Designing a minibinder against a Paenibacillus DUF7674 family protein

The target is a DUF7674 family protein from Paenibacillus, and the sequence used here may be a single domain of it. Its binding site is mostly helical, with hydrophobic side chains interspersed among polar and charged ones.

Target sequence: MPEIIKLLSENRNNKLLESIFDYFEEVSNCKDDHLINSIFSVAVLEILGNDEKILRAAQEYMGPKTMQLQLEADRGLGRIR

Starting design: MSEIEKVKKEVEEKAKELKKKVKTEEGKEAVDFLYGLVIYLIEKQGEEDIDEVLDVAESMLKDFLKKGYIILDN

Computed backbone of the complex, before any changes:
Amino acid sequence: MPEIIKLLSENRNNKLLESIFDYFEEVSNCKDDHLINSIFSVAVLEILGNDEKILRAAQEYMGPKTMQLQLEADRGLGRIR
Amino acid sequence: MSEIEKVKKEVEEKAKELKKKVKTEEGKEAVDFLYGLVIYLIEKQGEEDIDEVLDVAESMLKDFLKKGYIILDN
Repeated sequence: MPEIIKLLSENRNNKLLESIFDYFEEVSNCKDDHLINSIFSVAVLEILGNDEKILRAAQEYMGPKTMQLQLEADRGLGRIR
Repeated sequence: MSEIEKVKKEVEEKAKELKKKVKTEEGKEAVDFLYGLVIYLIEKQGEEDIDEVLDVAESMLKDFLKKGYIILDN
């Protein structure tokens, strides 16, 4: 995650960021709920939600399902957005 | 074999080796998640960005190890 956060904060290499979040959208839409709930949500979405500035930058790249899962993760952690 | 295919094969082999050392099924899923990300990015970005793709992958792997999402068997 640190390299992705660095890319988001610098607004650098938008093509790579688009591809990264396209992959995240594919994961968000997969039928493997265990992968989503145990790996993707904890290791990616929770980390993106830690900093409001980073999250706003990431939301420019998020697809609709990833956006939904991000909101669910933030709500589960008691975050007000 | 193209350079892209060589890198994909190296990444595949590293992922297989890493999964042999991983203690938990959740950790193996985390390795599979990272492997899928790297392969997807290589296919989308092509040869120009391979170094930055691998930097992203290495950064995420180190983070997963630090936070305990992947636990290696020693």

The 74-residue binder meets this site mainly through its second helix. Every structure and outcome below reflects a model's prediction, and none is a laboratory measurement. Each trial makes substitutions in the current lead, the best binder so far, and is compared with it.

What happens when the starting design receives Gln45Asn and Val53Ile? The pair is expected to enhance affinity. The shorter Asn45 gives up glutamine's contacts with the target's Lys15, but keeps the hydrogen bond to its Ser19 and still rests against its Leu16. Ile53 settles against that same leucine, which valine only grazed, and the binder's Asp49 gains a hydrogen bond to the target's Asn13. Fuller hydrophobic cover of the leucine may help, though neither substitution is tested alone. Both are carried forward.

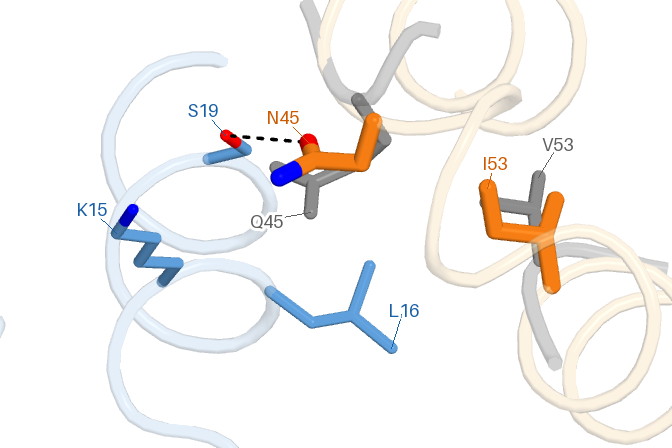
Gln45Asn and Val53Ile beside the target's Lys15, Leu16 and Ser19, with old side chains in gray, new ones in orange and target residues in blue. Throughout, dashed lines are the polar contacts of just the one model drawn; the discussion ignores those that don't recur across predictions.

How do Glu26Asp and Gly27Ser fare near the start of the second helix? This variant comes out ahead in the prediction. Glu26 only brushed the target's Ile39, whereas Asp26 forms a hydrogen bond with the target's His34. Position 27 makes no lasting contact as either glycine or serine, although serine could steady the helix by restricting its backbone. Either substitution might be responsible, and both join the current lead.

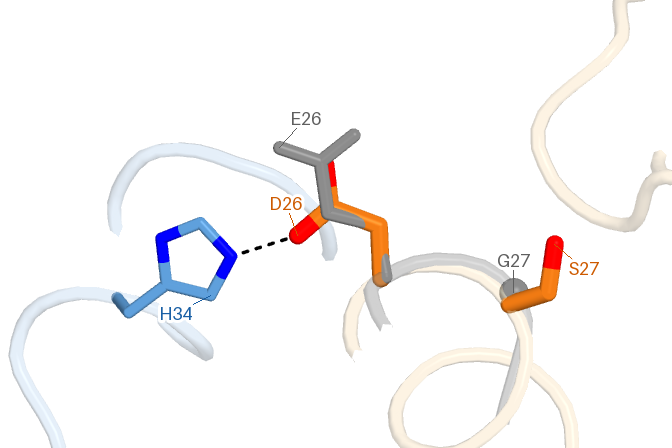
Glu26Asp and Gly27Ser, shown with the target's His34.

What does Phe64Ile do toward the far end of that helix? Predicted binding is much weaker. Phenylalanine lies against the target's Ala43, and isoleucine fails to keep that contact. The binder's Tyr69 also loses touch with that alanine, and its Asp63 with the target's Pro2. Isoleucine is hydrophobic, but it seems too short or wrongly shaped to replace the ring. The current lead keeps Phe64.

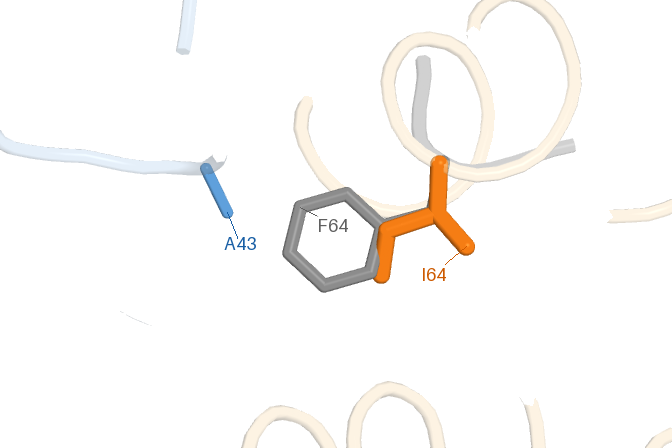
Phe64Ile, shown with the target's Ala43.

And what about Phe64Ser at the same position? It is predicted to bind worse than the current lead. The small, polar serine also leaves the target's Ala43 without a partner at this position, though the neighboring contacts survive, which may be why the setback is smaller than with isoleucine. Both results suggest a need for a large side chain here, and phenylalanine stays.

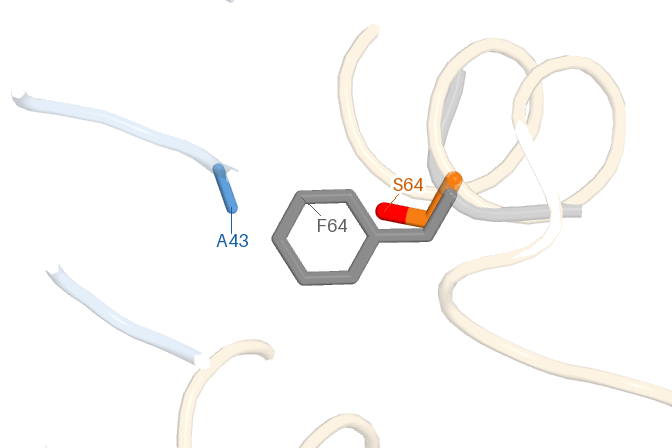
Phe64Ser, shown with the target's Ala43.

What follows from combining Asp26Pro with Asp55Gly? The combination is expected to reduce affinity. Pro26 loses the hydrogen bond to the target's His34 and only skims its Ile39. Gly55 removes a negative charge near the target's Glu3, which might sound helpful, but it also removes the side chain that leaned on that residue. Glycine in mid-helix may weaken the fold as well. The effects cannot be separated, and neither substitution is kept.

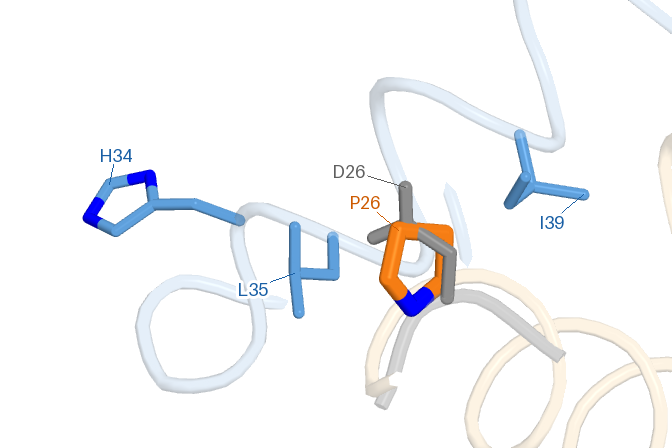
Asp26Pro beside the target's His34, Leu35 and Ile39.

How does the binder respond to Ala30His? It is more likely to bind, by the model. Like alanine, histidine sits against the target's Ile39, and its ring may cover more of that side chain. The binder's Glu29 also no longer lies close to the target's like-charged Asp32. Yet hydrogen bonds disappear, between binder Asp26 and target His34 and in the backbone link between binder Phe33 and target Tyr23, so the contacts explain the gain only in part. His30 becomes part of the current lead.

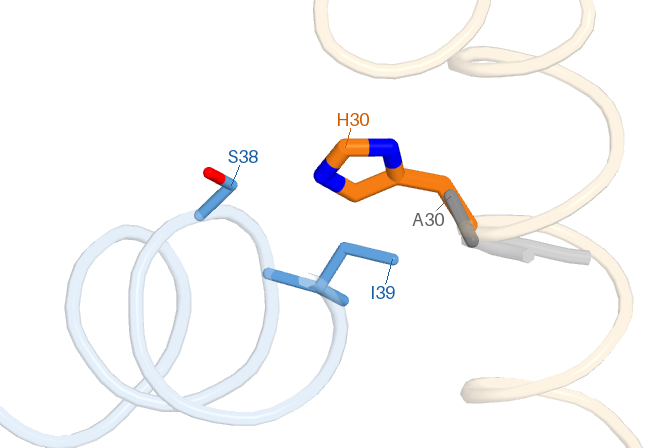
Ala30His beside the target's Ser38 and Ile39.

What is the effect of Phe64Trp together with Tyr69Lys? The variant comes out far behind in the prediction. Trp64 maintains the contact with the target's Ala43. In the binder's following loop, however, Tyr69 had covered the target's Val42 and Ala43, and lysine hardly reaches even the valine. Trading an aromatic ring for a flexible, charged side chain on this hydrophobic patch is a plausible cause, though this trial alone cannot clear tryptophan. Both are dropped.

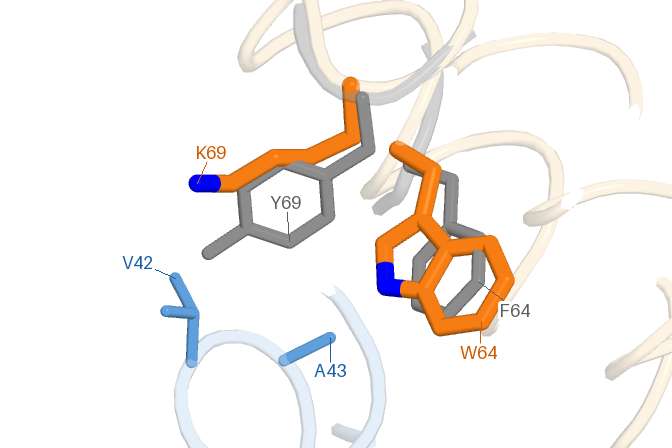
Tyr69Lys and Phe64Trp beside the target's Val42 and Ala43.

Where do Gly36Trp and Met60Leu leave the design? Predicted binding is weaker. Trp36 presses against the target's Tyr23 and Leu60 against its Met1 and Ile4, where the old residues made only glancing contact. Meanwhile the binder's Asn45 and Ile53 come away from the target's Leu16, and the binder's Tyr40 from the target's Ser19. The new contacts may shift the helix at the expense of existing ones. The current lead stands.

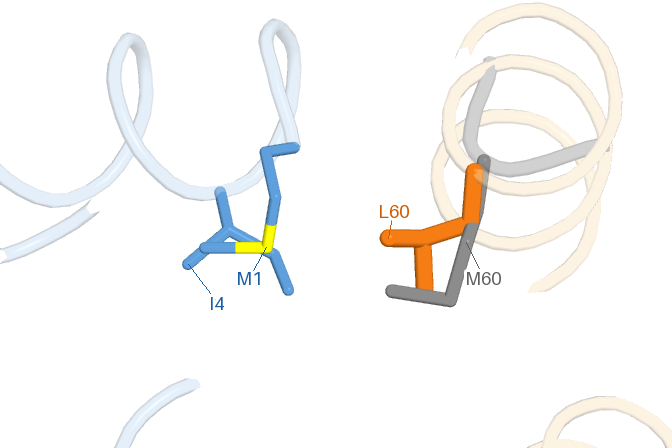
Met60Leu beside the target's Met1 and Ile4.

How does Tyr40His compare, in the middle of the interface? Predicted binding is about the same. Histidine lies against the target's Ser19 and Tyr23, as tyrosine does, and adds a hydrogen bond to the serine's backbone. The binder's Phe33 and Leu37 also pick up contacts, with no net benefit. Either ring appears adequate, and the current lead retains tyrosine.

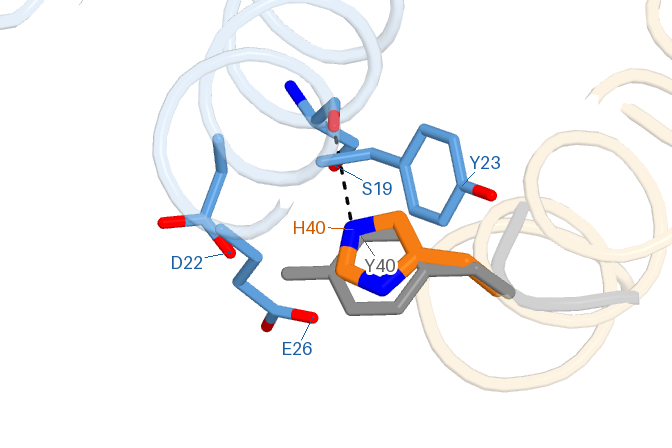
Tyr40His among the target's Ser19, Asp22, Tyr23 and Glu26.

What does the model make of Glu52Tyr? It expects the substitution to reduce affinity. Glu52 forms a salt bridge with the target's Arg12 while lying against its Leu7 and Leu16. Tyrosine keeps the leucine contacts and avoids the nearby negative charge of the target's Glu3, but loses the salt bridge, and the binder's Asp49 lets go of the target's Asn13. These polar links seem to outweigh any repulsion relieved, so Glu52 remains.

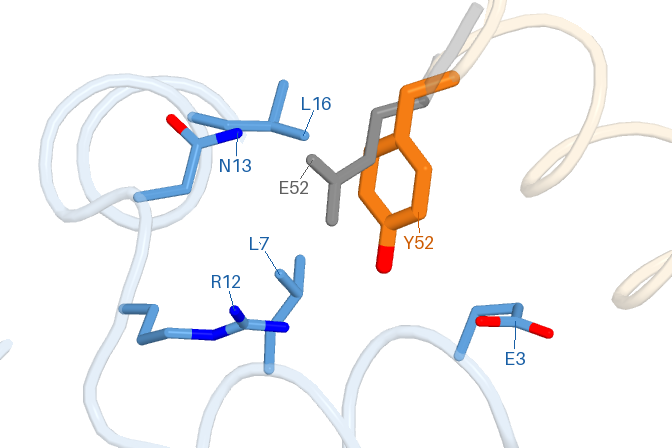
Glu52Tyr among the target's Glu3, Leu7, Arg12, Asn13 and Leu16.

What if Tyr40His is accompanied by Lys9Glu? The pair comes out roughly level with the current lead in the prediction. His40 again touches the target's Ser19 and Tyr23 and hydrogen-bonds to the serine's backbone. Position 9, on the binder's first helix, has no lasting contact with the target in either form. Since Tyr40His alone gives the same outcome, the charge reversal appears to matter little. Neither is adopted.

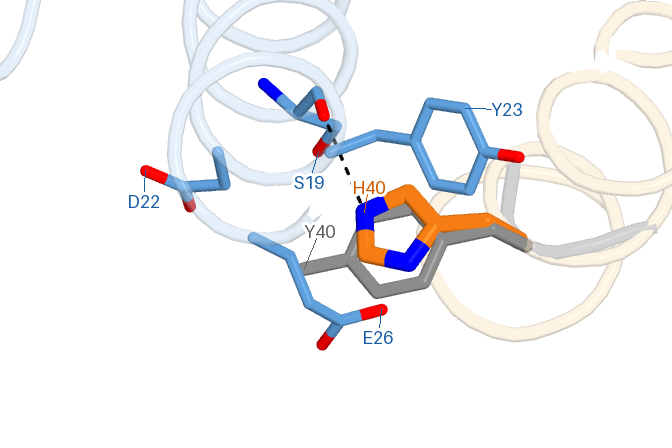
Tyr40His, from the variant with Lys9Glu, among the target's Ser19, Asp22, Tyr23 and Glu26.

How do Gly36Lys and Glu48Ala perform together? This design is less likely to bind, by the model. Lys36 makes no more than glycine's marginal contact with the target's Tyr23, and Ala48 loses glutamate's faint contact with the target's Lys15. As in the Gly36Trp variant, binder Tyr40 parts from target Ser19 and binder Asn45 from target Leu16. That repetition hints that a large residue at position 36 disturbs the fit, although both variants carry a second substitution. The current lead is unchanged.

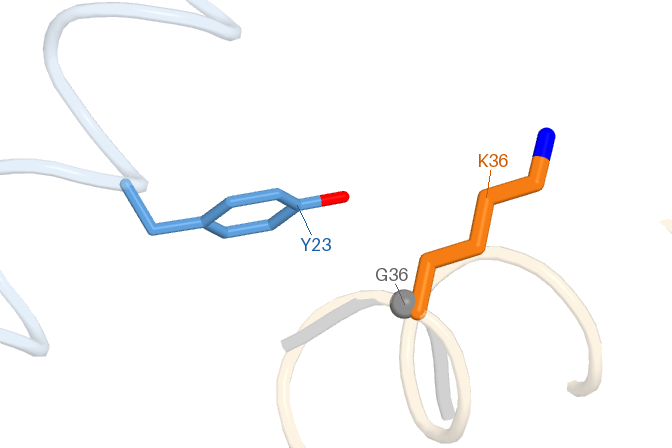
Gly36Lys, shown with the target's Tyr23.

What comes of pairing Val56Ile with Phe64Trp? Affinity is expected to stay about where it was. Ile56 meets the target's Glu3 and Ile4, just as valine does, and Trp64 holds the contact with the target's Ala43. The binder's Ser59 loses its hydrogen bond to the backbone of the target's Glu3, while its Met60 gains contact with the target's Met1. Tryptophan thus looks tolerable, which points toward Tyr69Lys as the likelier problem in the earlier pairing. These substitutions are not carried forward.

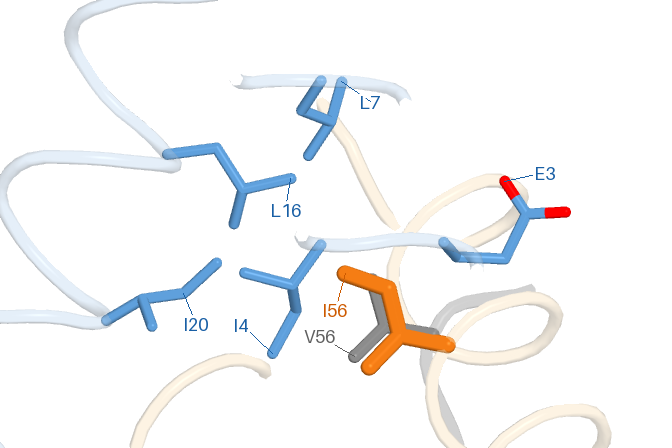
Val56Ile among the target's Glu3, Ile4, Leu7, Leu16 and Ile20.

What do Ser59Met and Asp63Tyr do opposite the target's N-terminus? The variant is predicted to bind far worse. In the current lead, Ser59 hydrogen-bonds to the backbone of the target's Glu3, and Asp63 rests against the target's Pro2. The model cannot place the new variant reliably, so its contacts are unknown. Methionine lacks serine's hydroxyl and both replacements are bulkier, making crowding a possible explanation. Both are set aside.

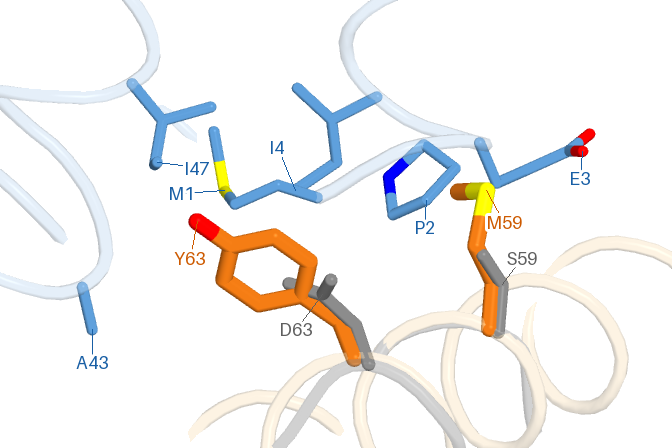
Asp63Tyr and Ser59Met, with the variant laid onto the earlier design's pose, near the target's Met1, Pro2, Glu3, Ile4, Ala43 and Ile47.

How does Gly36Trp fare alongside Asp63Leu? The pair is expected to reduce affinity sharply. Leu63 keeps aspartate's contact with the target's Pro2 and extends to its Met1 and Ile47, while Trp36 only grazes its Tyr23. Once more, binder Tyr40 leaves target Ser19 and binder Ile53 leaves target Leu16. The added hydrophobic contacts do not rescue the design, and the size of the drop cannot be assigned to either substitution. Gly36 and Asp63 stay.

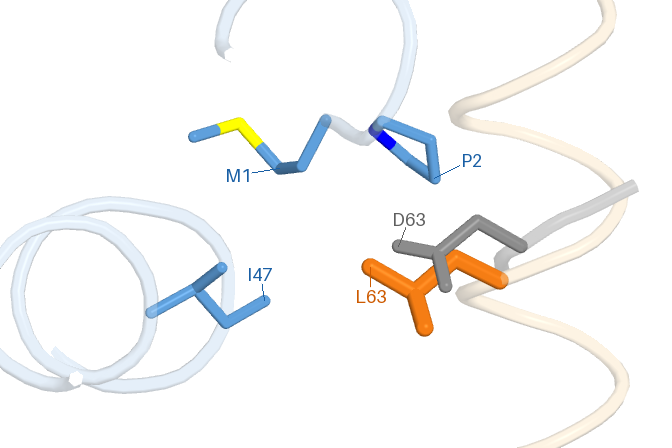
Asp63Leu beside the target's Met1, Pro2 and Ile47.

What is the result of Glu29Trp with Leu41Phe? This variant falls behind in the prediction. Trp29 spreads over the target's Asp32, His34, Leu35 and Ile39, but lacks glutamate's hydrogen bond to the histidine. Phe41 still meets the target's Leu16 and Ser19, yet misses its Ile20, which leucine reached. The binder's Asn45, Tyr40 and Asp49 also lose contacts, suggesting that the larger rings unsettle the fit. Neither substitution is kept.

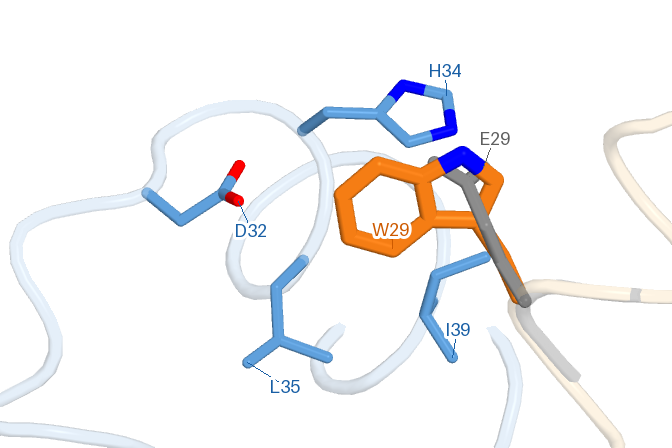
Glu29Trp among the target's Asp32, His34, Leu35 and Ile39.

The best design overall is the lead established by Ala30His, which also carries Gln45Asn, Val53Ile, Glu26Asp and Gly27Ser. It is predicted to bind far better than the starting design, and the model is confident of its interface.

Final design: MSEIEKVKKEVEEKAKELKKKVKTEDSKEHVDFLYGLVIYLIEKNGEEDIDEILDVAESMLKDFLKKGYIILDN

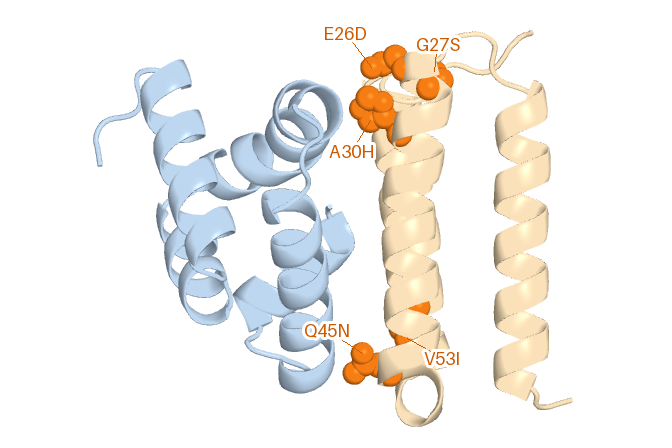
The whole final complex, with the target in pale blue, the binder in pale orange and the side chains that differ from the start as orange spheres.

For this target, the predictions favor a helix with well-fitted hydrophobic side chains along one face. The binder's Phe33 covers the target's Val27, Ile39, Phe40 and Val44, with His30 beside it on that same Ile39. Binder Leu37 and a ring at position 40, either tyrosine or histidine, meet the target's Tyr23, while binder Leu41 and Ile53 cover its Leu16. Valine or isoleucine at position 56 faces the target's Ile4. A large aromatic residue at position 64, together with the binder's Tyr69, suits the patch formed by the target's Val42 and Ala43.

Among polar contacts, the model favors keeping the salt bridge from binder Glu52 to target Arg12. The best design also has hydrogen bonds from the binder's Glu29, Asn45, Asp49 and Ser59 to the target's His34, Ser19, Asn13 and Glu3 backbone, respectively. The predictions argue against isoleucine or serine at position 64 and against tyrosine at 52. More tentatively, because the substitutions come in pairs, they discourage lysine at 69, bulk at 36, large hydrophobic replacements at 59 and 63, and bigger rings at 29 and 41, especially when new contacts come at the cost of those around the target's Leu16 and Ser19.